# Antibody edits at the surface of a PepSY domain-containing protein

The surface covered by the binder on its target, a PepSY domain-containing protein, comprised a helix, the loop following it, neighbouring strands and parts of both chain ends. The binder was an antibody Fv. All structures and effects on binding came from computational prediction, and none was measured.

Target sequence: MSEIDMTAADRFMKKISDYYNDLGYPVVWEDVGSERQLEIQFKSESGYFVTATLLAEGNDVVIKDEWGRAQKIKATKGNLEMIKSWSEER

Starting design: VH: EVQLVESGGGLVQPGGSLRLSCAASGFTFSDYAMHWVRQAPGKGLEWVASIHPGDGRTSYADSVKGRFTISADTSKNTAYLQMNSLRAEDTAVYYCARRDSSSSSPYSIIVGLAYWGQGTLVTVSS VL: DIQMTQSPSSLSASVGDRVTITCRASQSIYNNLAWYQQKPGKAPKLLIYSTNKLQSGVPSRFSGSRSGTDFTLTISSLQPEDFATYYCQQASFLQWTFGQGTKVEIK

A model of the two together, with the target as the first chain:
Amino acid sequence: MSEIDMTAADRFMKKISDYYNDLGYPVVWEDVGSERQLEIQFKSESGYFVTATLLAEGNDVVIKDEWGRAQKIKATKGNLEMIKSWSEER
Amino acid sequence: EVQLVESGGGLVQPGGSLRLSCAASGFTFSDYAMHWVRQAPGKGLEWVASIHPGDGRTSYADSVKGRFTISADTSKNTAYLQMNSLRAEDTAVYYCARRDSSSSSPYSIIVGLAYWGQGTLVTVSS
Amino acid sequence: DIQMTQSPSSLSASVGDRVTITCRASQSIYNNLAWYQQKPGKAPKLLIYSTNKLQSGVPSRFSGSRSGTDFTLTISSLQPEDFATYYCQQASFLQWTFGQGTKVEIK
């Protein structure tokens, strides 16, 4: 997929993956059926990894926690900064 | 095109301080994390610290936490490494480096430091 | 921390030889591994990114592969300019760690 074909959600997801990779978090793209999902791993207080999963749905971004609870958000600058804030403490 | 130039190395006594600079050009500075990697004489490579200039977020190797501070000045396209409480084991060539950009796919992770400066030598000795 | 165990520490080889260098990660790092070449007095040069992707300008005699936590750099036919030290680097988990290096010397 070229940059010309990227949706707002695709650009949002790329910014998140580059940001967390540059900070040294484990970042993986996984194919689940026909959908490509971004997985970011965070170290828990107990030392085990907790996974956040993100995927694009049209121009929206879906966030899933490790229990499968899903939240749909818009690909906005405010939401980008909210997701980047996960790198702060815990 | 992409250029990284380190400066500020020199001879310093144990317990002293030194500030390194990494002047960047040829890319949008705030879009890429900048990394410091060092190499002690005759030894391998060691990651030291990273900064994301767009929001100021940083990370540090355990060996330098509390002693080194990485910062960036986006108006000067320059990253800095403030080194305090220097020890003999901090003697090394210090490189700044940056990953490549991806233009072929939004769904790929570019792992690897494609751009490096020529390094600046820090010697910590009495 | 993830330990990267690189082997061998050094090797002697002749021009035309096939050279294999291995890095083992102490836990899964997915495909988040890079290979670097370094010549004396120079900065490292990226050869292979993301396990098996050839960096622009790097000759096709260099290749990378993975089997589980074992990663391999292969030089299919060693050339005079390939005598250098090689490093692997994991970029999956902080702290990012490098292998200790493999020095490839002329026989």
């Amino acid at each position: 997929m070229s940059e010309i074909d990227m949706t707002a959600a695709d650009r949002f997801m790329k910014k998140i993956s580059d940001y967390y990779n540059d900070l040294g978090y484990p970042v993986v793209w996984e194919d689940v059926g026909s959908e490509r999902q971004l997985e970011i791993q965070f170290k828990s207080e107990s030392g085990y990894f907790v996974t956040a999963t993100l995927l694009a749905e049209g121009n929206d971004v879906v966030i899933k926690d490790e229990w499968g609870r899903a939240q749909k958000i818009k690909a906005t600058k405010g939401n980008l900064e909210m997701i980047k804030s996960w790198s702060e403490e815990r | 095109e992409v250029q990284l130039v380190e400066s500020g190395g020199g001879l310093v006594q144990p317990g002293g301080s030194l500030r390194l600079s990494c002047a960047a050009s040829g890319f949008t500075f705030s879009d890429y994390a900048m990394h410091w990697v060092r190499q002690a004489p005759g030894k391998g490579l060691e990651w030291v610290a990273s900064i994301h200039p767009g929001d100021g977020r940083t990370s540090y190797a355990d060996s330098v936490k509390g002693r080194f501070t990485i910062s960036a000045d986006t108006s000067k396209n320059t990253a800095y490494l403030q080194m305090n409480s220097l020890r003999a084991e901090d003697t090394a060539v210090y490189y700044c480096a940056r990953r490549d950009s991806s233009s072929s796919s939004p769904y790929s992770i570019i792992v690897g430091l494609a751009y490096w400066g020529q390094g600046t030598l820090v010697t910590v000795s009495s | 921390d993830i330990q990267m165990t690189q082997s061998p520490s050094s090797l002697s080889a002749s021009v035309g030889d096939r050279v294999t260098i291995t890095c083992r990660a102490s836990q899964s790092i997915y495909n988040n591994l890079a290979w670097y070449q370094q010549k004396p007095g120079k900065a490292p040069k990226l050869l292979i990114y993301s396990t098996n992707k050839l960096q622009s300008g790097v000759p096709s005699r260099f290749s990378g592969s993975r089997s589980g936590t074992d990663f391999t750099l292969t030089i299919s036919s060693l050339q005079p300019e390939d005598f250098a030290t090689y490093y692997c680097q994991q970029a999956s988990f902080l702290q990012w760690t490098f292998g200790q290096g493999t020095k490839v010397e002329i026989k």

Heavy- and light-chain residues carry the prefixes H: and L:, and target residues carry none. Numbering is sequential along each chain.

## The CDR-H2 loop and its neighbours

The starting design had no reliably modelled position on the target, so its residues had no assignable contacts. H:D55->E, which lengthened an acidic side chain in CDR-H2, was evaluated against it, and the prediction was unfavorable.

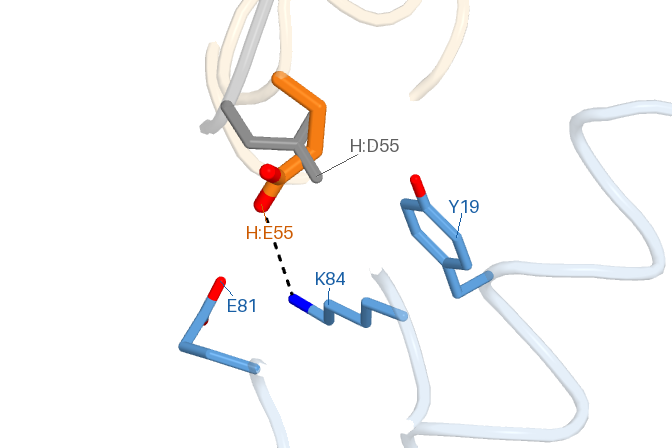
H:D55->E is shown with target Y19, E81 and K84, with the old side chain in gray, the new in orange and target residues in blue. Throughout, dashed lines are the polar contacts of just the one model drawn; the description keeps to bonds found in a majority of the models.

When H:D55->L and H:S105->G were introduced together, removing a CDR-H2 charge and a CDR-H3 hydroxyl, predicted binding was weakened. The two effects could not be separated.

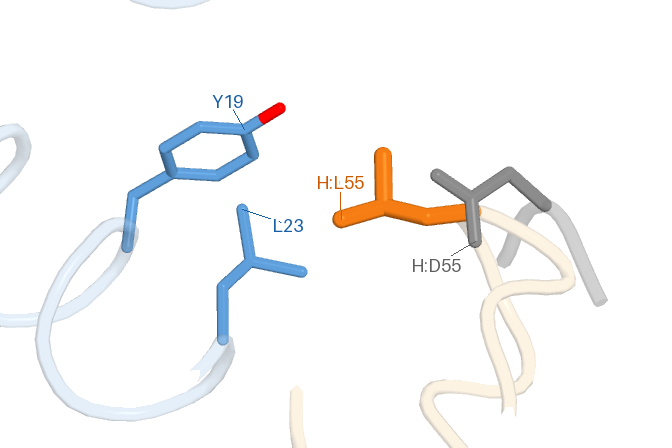
H:D55->L is shown with target Y19 and L23, the old binder overlaid on the new pose.

The next edit, H:R57->I, exchanged a positive CDR-H2 side chain for a branched hydrocarbon, and the mutant was modelled as a looser binder than the starting design.

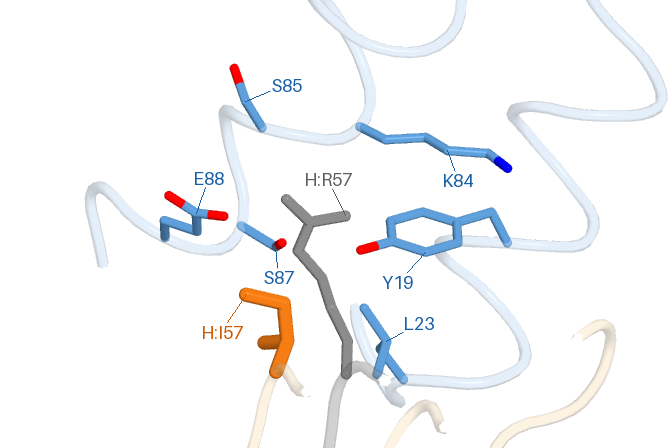
H:R57->I is shown with target Y19, L23, S87 and E88.

With H:H52->G, which removed an imidazole ring from the same loop, computed binding went down.

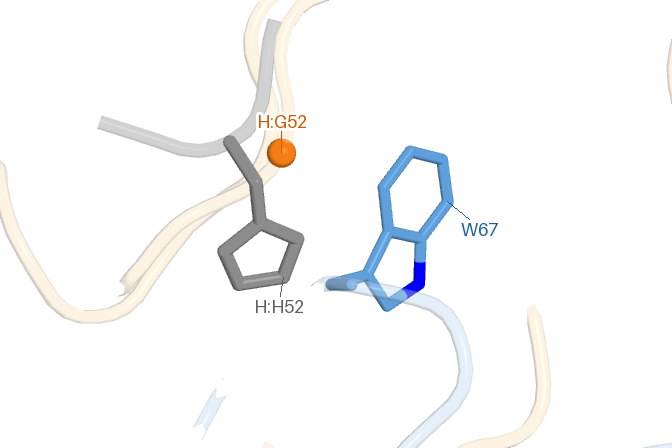
H:H52->G is shown with target W67, the old binder overlaid on the new pose.

## CDR-H3, CDR-L3 and CDR-H1

The mutant bearing H:Y107->W, with a larger aromatic group in CDR-H3, was predicted to hold the target less well than the starting design.

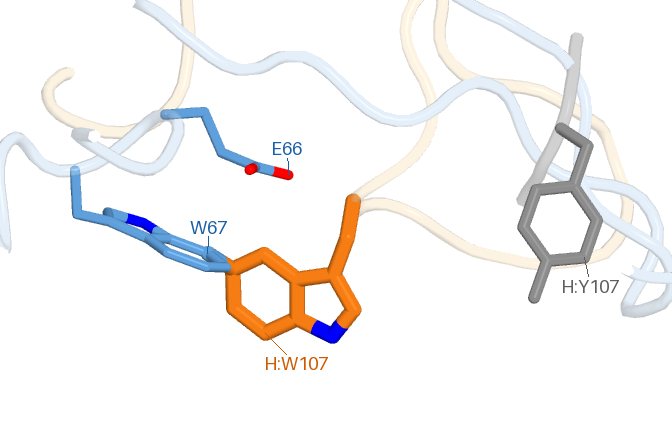
H:Y107->W is shown with target E66 and W67, the old binder overlaid on the new pose.

L:S92->A, which removed a hydroxyl from CDR-L3, was assessed next, and its computed effect was unfavorable.

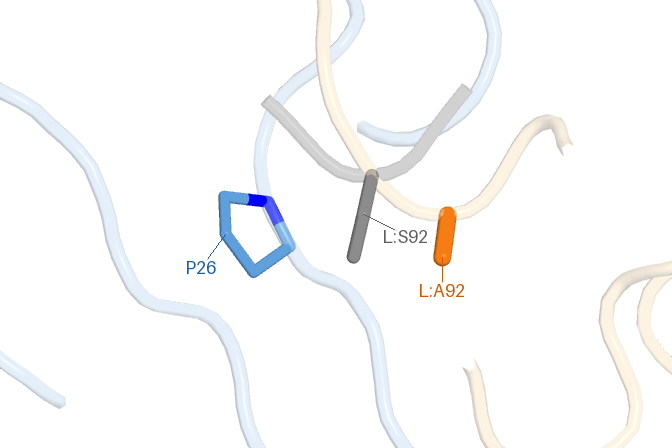
L:S92->A is shown with target P26.

When H:R99->Q replaced a positive charge at the base of CDR-H3 with a neutral amide, modelled binding was weakened.

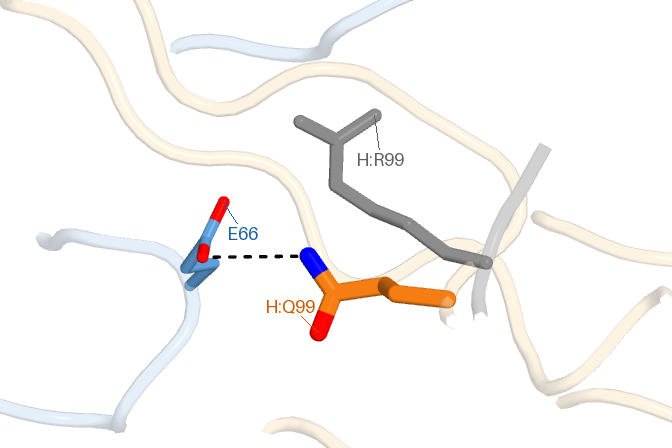
H:R99->Q is shown with target E66, the old binder overlaid on the new pose.

Another CDR-H3 mutant combined H:R99->K, which kept the charge, with H:I110->V, which shortened a branched side chain. It was predicted to bind about as tightly as the starting design and was not carried forward. The contrast with glutamine suggested that charge mattered at H:99, although the second edit confounded the comparison.

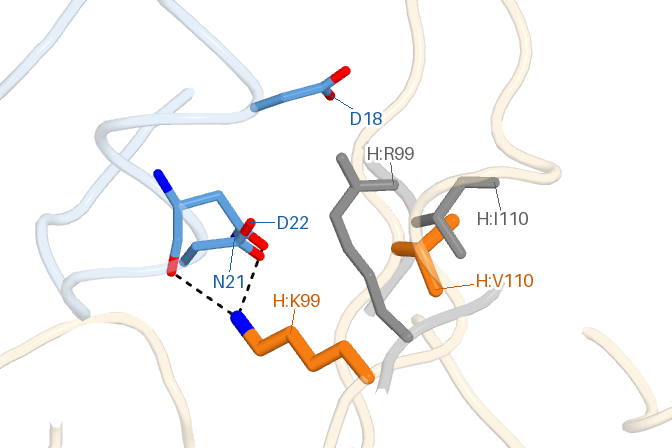
H:R99->K and H:I110->V are shown with target D18, N21 and D22.

With H:H35->Y in CDR-H1 and H:S103->H in CDR-H3, both adding bulk, expected binding fell.

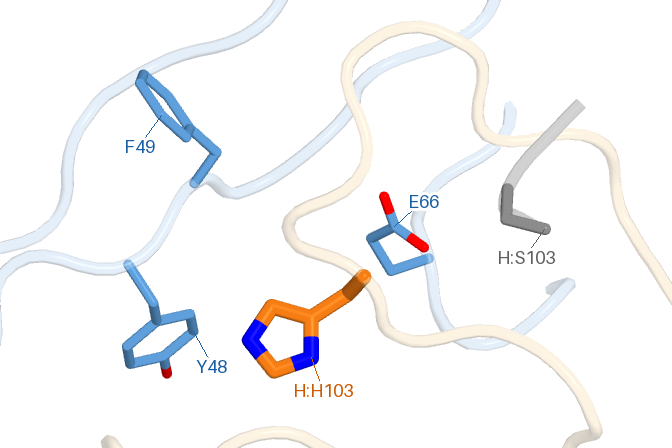
H:S103->H is shown with target Y48, F49 and E66, the old binder overlaid on the new pose.

The mutant bearing H:Y107->F, which kept the ring without its hydroxyl, was computed to bind less well than the starting design. Together with the tryptophan result, this suggested that aromatic character alone was insufficient there.

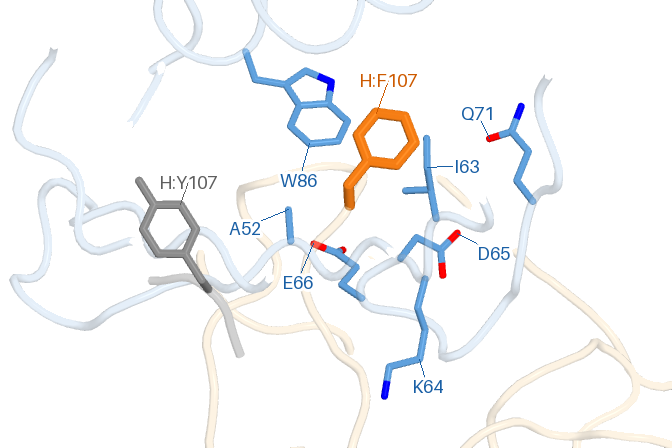
H:Y107->F is shown with target I63, E66 and W86, the old binder overlaid on the new pose.

L:W96->L, an aromatic-to-aliphatic exchange in CDR-L3, was then evaluated, and the prediction was unfavorable. No mutant up to this point had been placed on the target with confidence, so contacts could explain none of these outcomes.

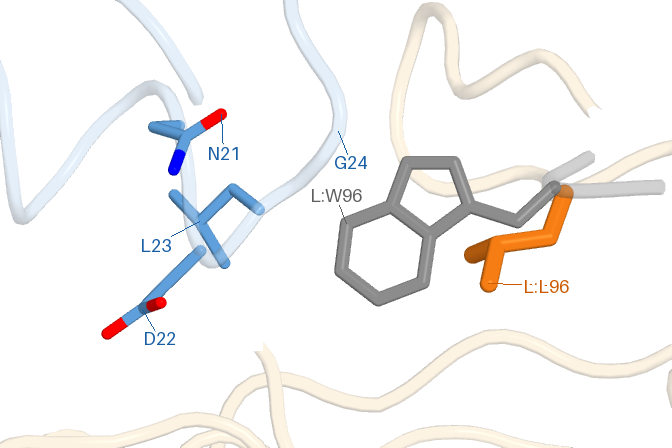
L:W96->L is shown with target N21, D22, L23 and G24.

## The aliphatic stretch of CDR-H3 and the light-chain loops

H:I109->V trimmed one carbon from a CDR-H3 residue with no assignable contacts. When it was introduced into the starting design, predicted binding was greatly improved, and the mutant became the best design so far. The binder now had a defined position, with H:V109 resting against N21 on the target helix and V27 on the adjacent strand. Valine probably fitted a shallow site where isoleucine was too bulky.

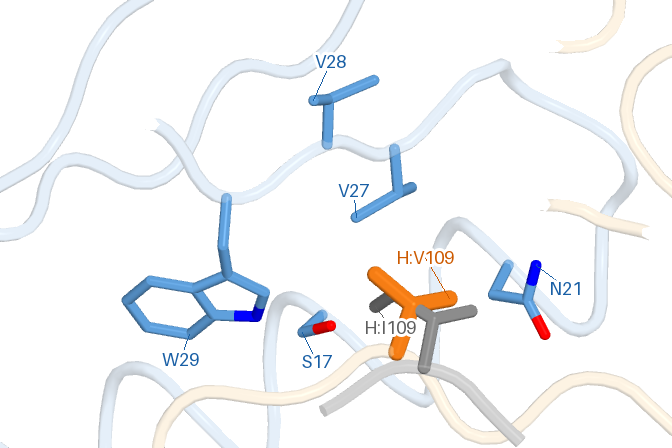
H:I109->V is shown with target S17, N21, V27 and W29.

The next edit, L:W96->F, reduced an aromatic side chain that lay against target D22 and G24. The mutant was modelled as a tighter binder than the best design so far, and the edit was kept alongside H:I109->V.

L:F96 contacted L23 and G24. Elsewhere, H:S102 gained hydrogen bonds to K14 and D18, and H:H52 met D22, while H:R99 lost its packing against D18 and H:Y107 its hydrogen bond to D10. The smaller ring may have let both chains settle differently along the helix. Leucine was also smaller but had fared worse, so the flat ring may have mattered, although leucine was tested in a different background.

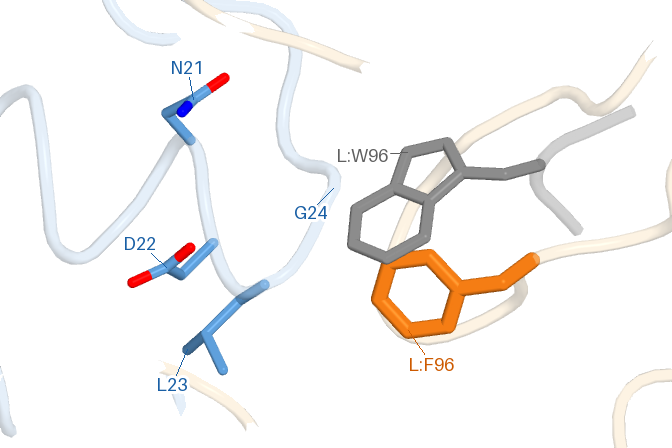
L:W96->F is shown with target N21, D22, L23 and G24.

H:I110->M put a flexible, unbranched side chain at a CDR-H3 position whose backbone hydrogen-bonded to target N21. This mutant was predicted to hold the target far worse than the best design so far and was discarded. It could no longer be placed reliably. Branching next to the backbone may have shaped the loop for that hydrogen bond, which would fit the earlier neutral result for the pair containing valine.

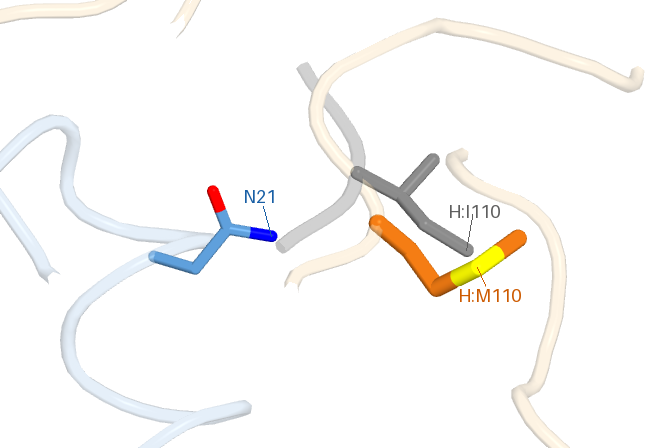
H:I110->M is shown with target N21.

L:N32->R in CDR-L1 was paired with L:L94->K in CDR-L3. L:N32 had only grazed target G24, Y25 and P26, while L:L94 lay against target L23 and shared a backbone hydrogen bond with it. The pair was evaluated against the best design so far, the prediction was favorable, and both edits were kept.

L:R32 lay along G24, Y25 and P26, hydrogen-bonding to the N21 side chain and the backbones of N21 and Y25. L:K94 made its backbone hydrogen bond with G24 instead, packed against and hydrogen-bonded to Y25, and bonded to the backbone of R90. H:R57 gained a salt bridge to E88 and lost a bond to the S87 backbone, and H:R99 regained its packing against D18. The contacts of H:H52 with D22 and L:F93 with Y25 were lost. Long hydrogen-bond donors probably reached polar groups that the old side chains could not engage, but neither edit could be credited alone.

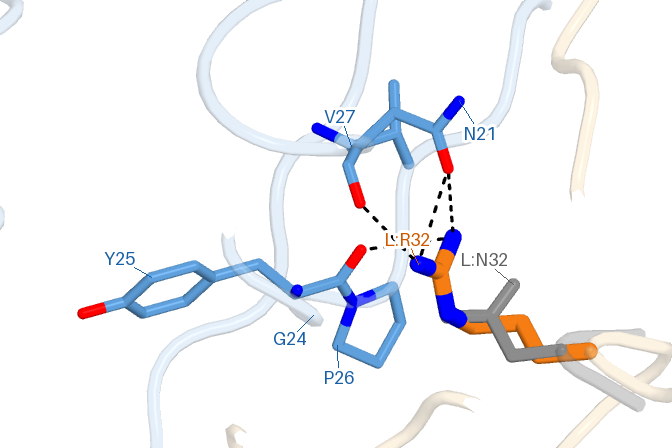
L:N32->R is shown with target N21, G24, Y25 and P26.

## The whole interface

The best design overall carried H:I109->V, L:W96->F, L:N32->R and L:L94->K. It was predicted to bind far better than the starting design, through a confidently modelled interface.

Final design: VH: EVQLVESGGGLVQPGGSLRLSCAASGFTFSDYAMHWVRQAPGKGLEWVASIHPGDGRTSYADSVKGRFTISADTSKNTAYLQMNSLRAEDTAVYYCARRDSSSSSPYSVIVGLAYWGQGTLVTVSS VL: DIQMTQSPSSLSASVGDRVTITCRASQSIYNRLAWYQQKPGKAPKLLIYSTNKLQSGVPSRFSGSRSGTDFTLTISSLQPEDFATYYCQQASFKQFTFGQGTKVEIK

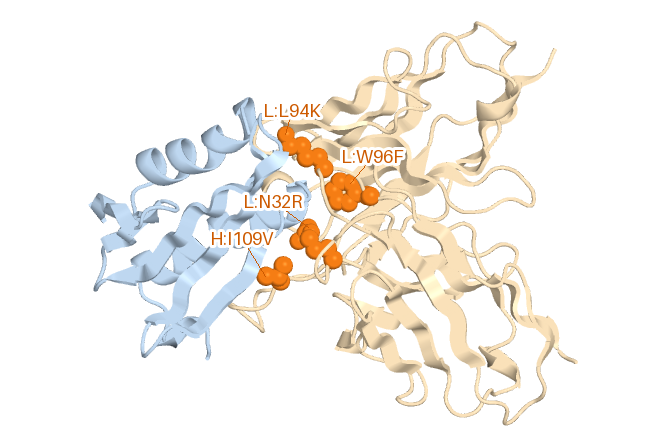
The final complex is shown with the target in pale blue, the binder in pale orange and the edited side chains as orange spheres.

The predictions favored a close fit around target residues D18 to V27. This meant a small branched side chain at H:109 against N21 and V27, isoleucine retained at H:110, and a compact aromatic ring at L:96 beside G24. Long, positive hydrogen-bond donors at L:32 and L:94 were favored as a pair along the G24 to P26 loop.

Unchanged residues supplied much of the remaining interface. H:R99 formed salt bridges with D18 and D22, and H:R57 with E88, consistent with a preference for positive charge opposite these acids. H:H52 and H:D55 met Y19, H:S102 hydrogen-bonded to K14 and D18, and H:Y107 lay against M1, W29 and R36.

The predictions argued most strongly against methionine at H:110. They also disfavored the neutral replacements for H:R57 and H:R99, glycine at H:52, glutamate at H:55, other aromatics at H:107, alanine at L:92 and leucine at L:96. Those edits were tested only before the binder had a defined position, so their bearing on this interface was less certain.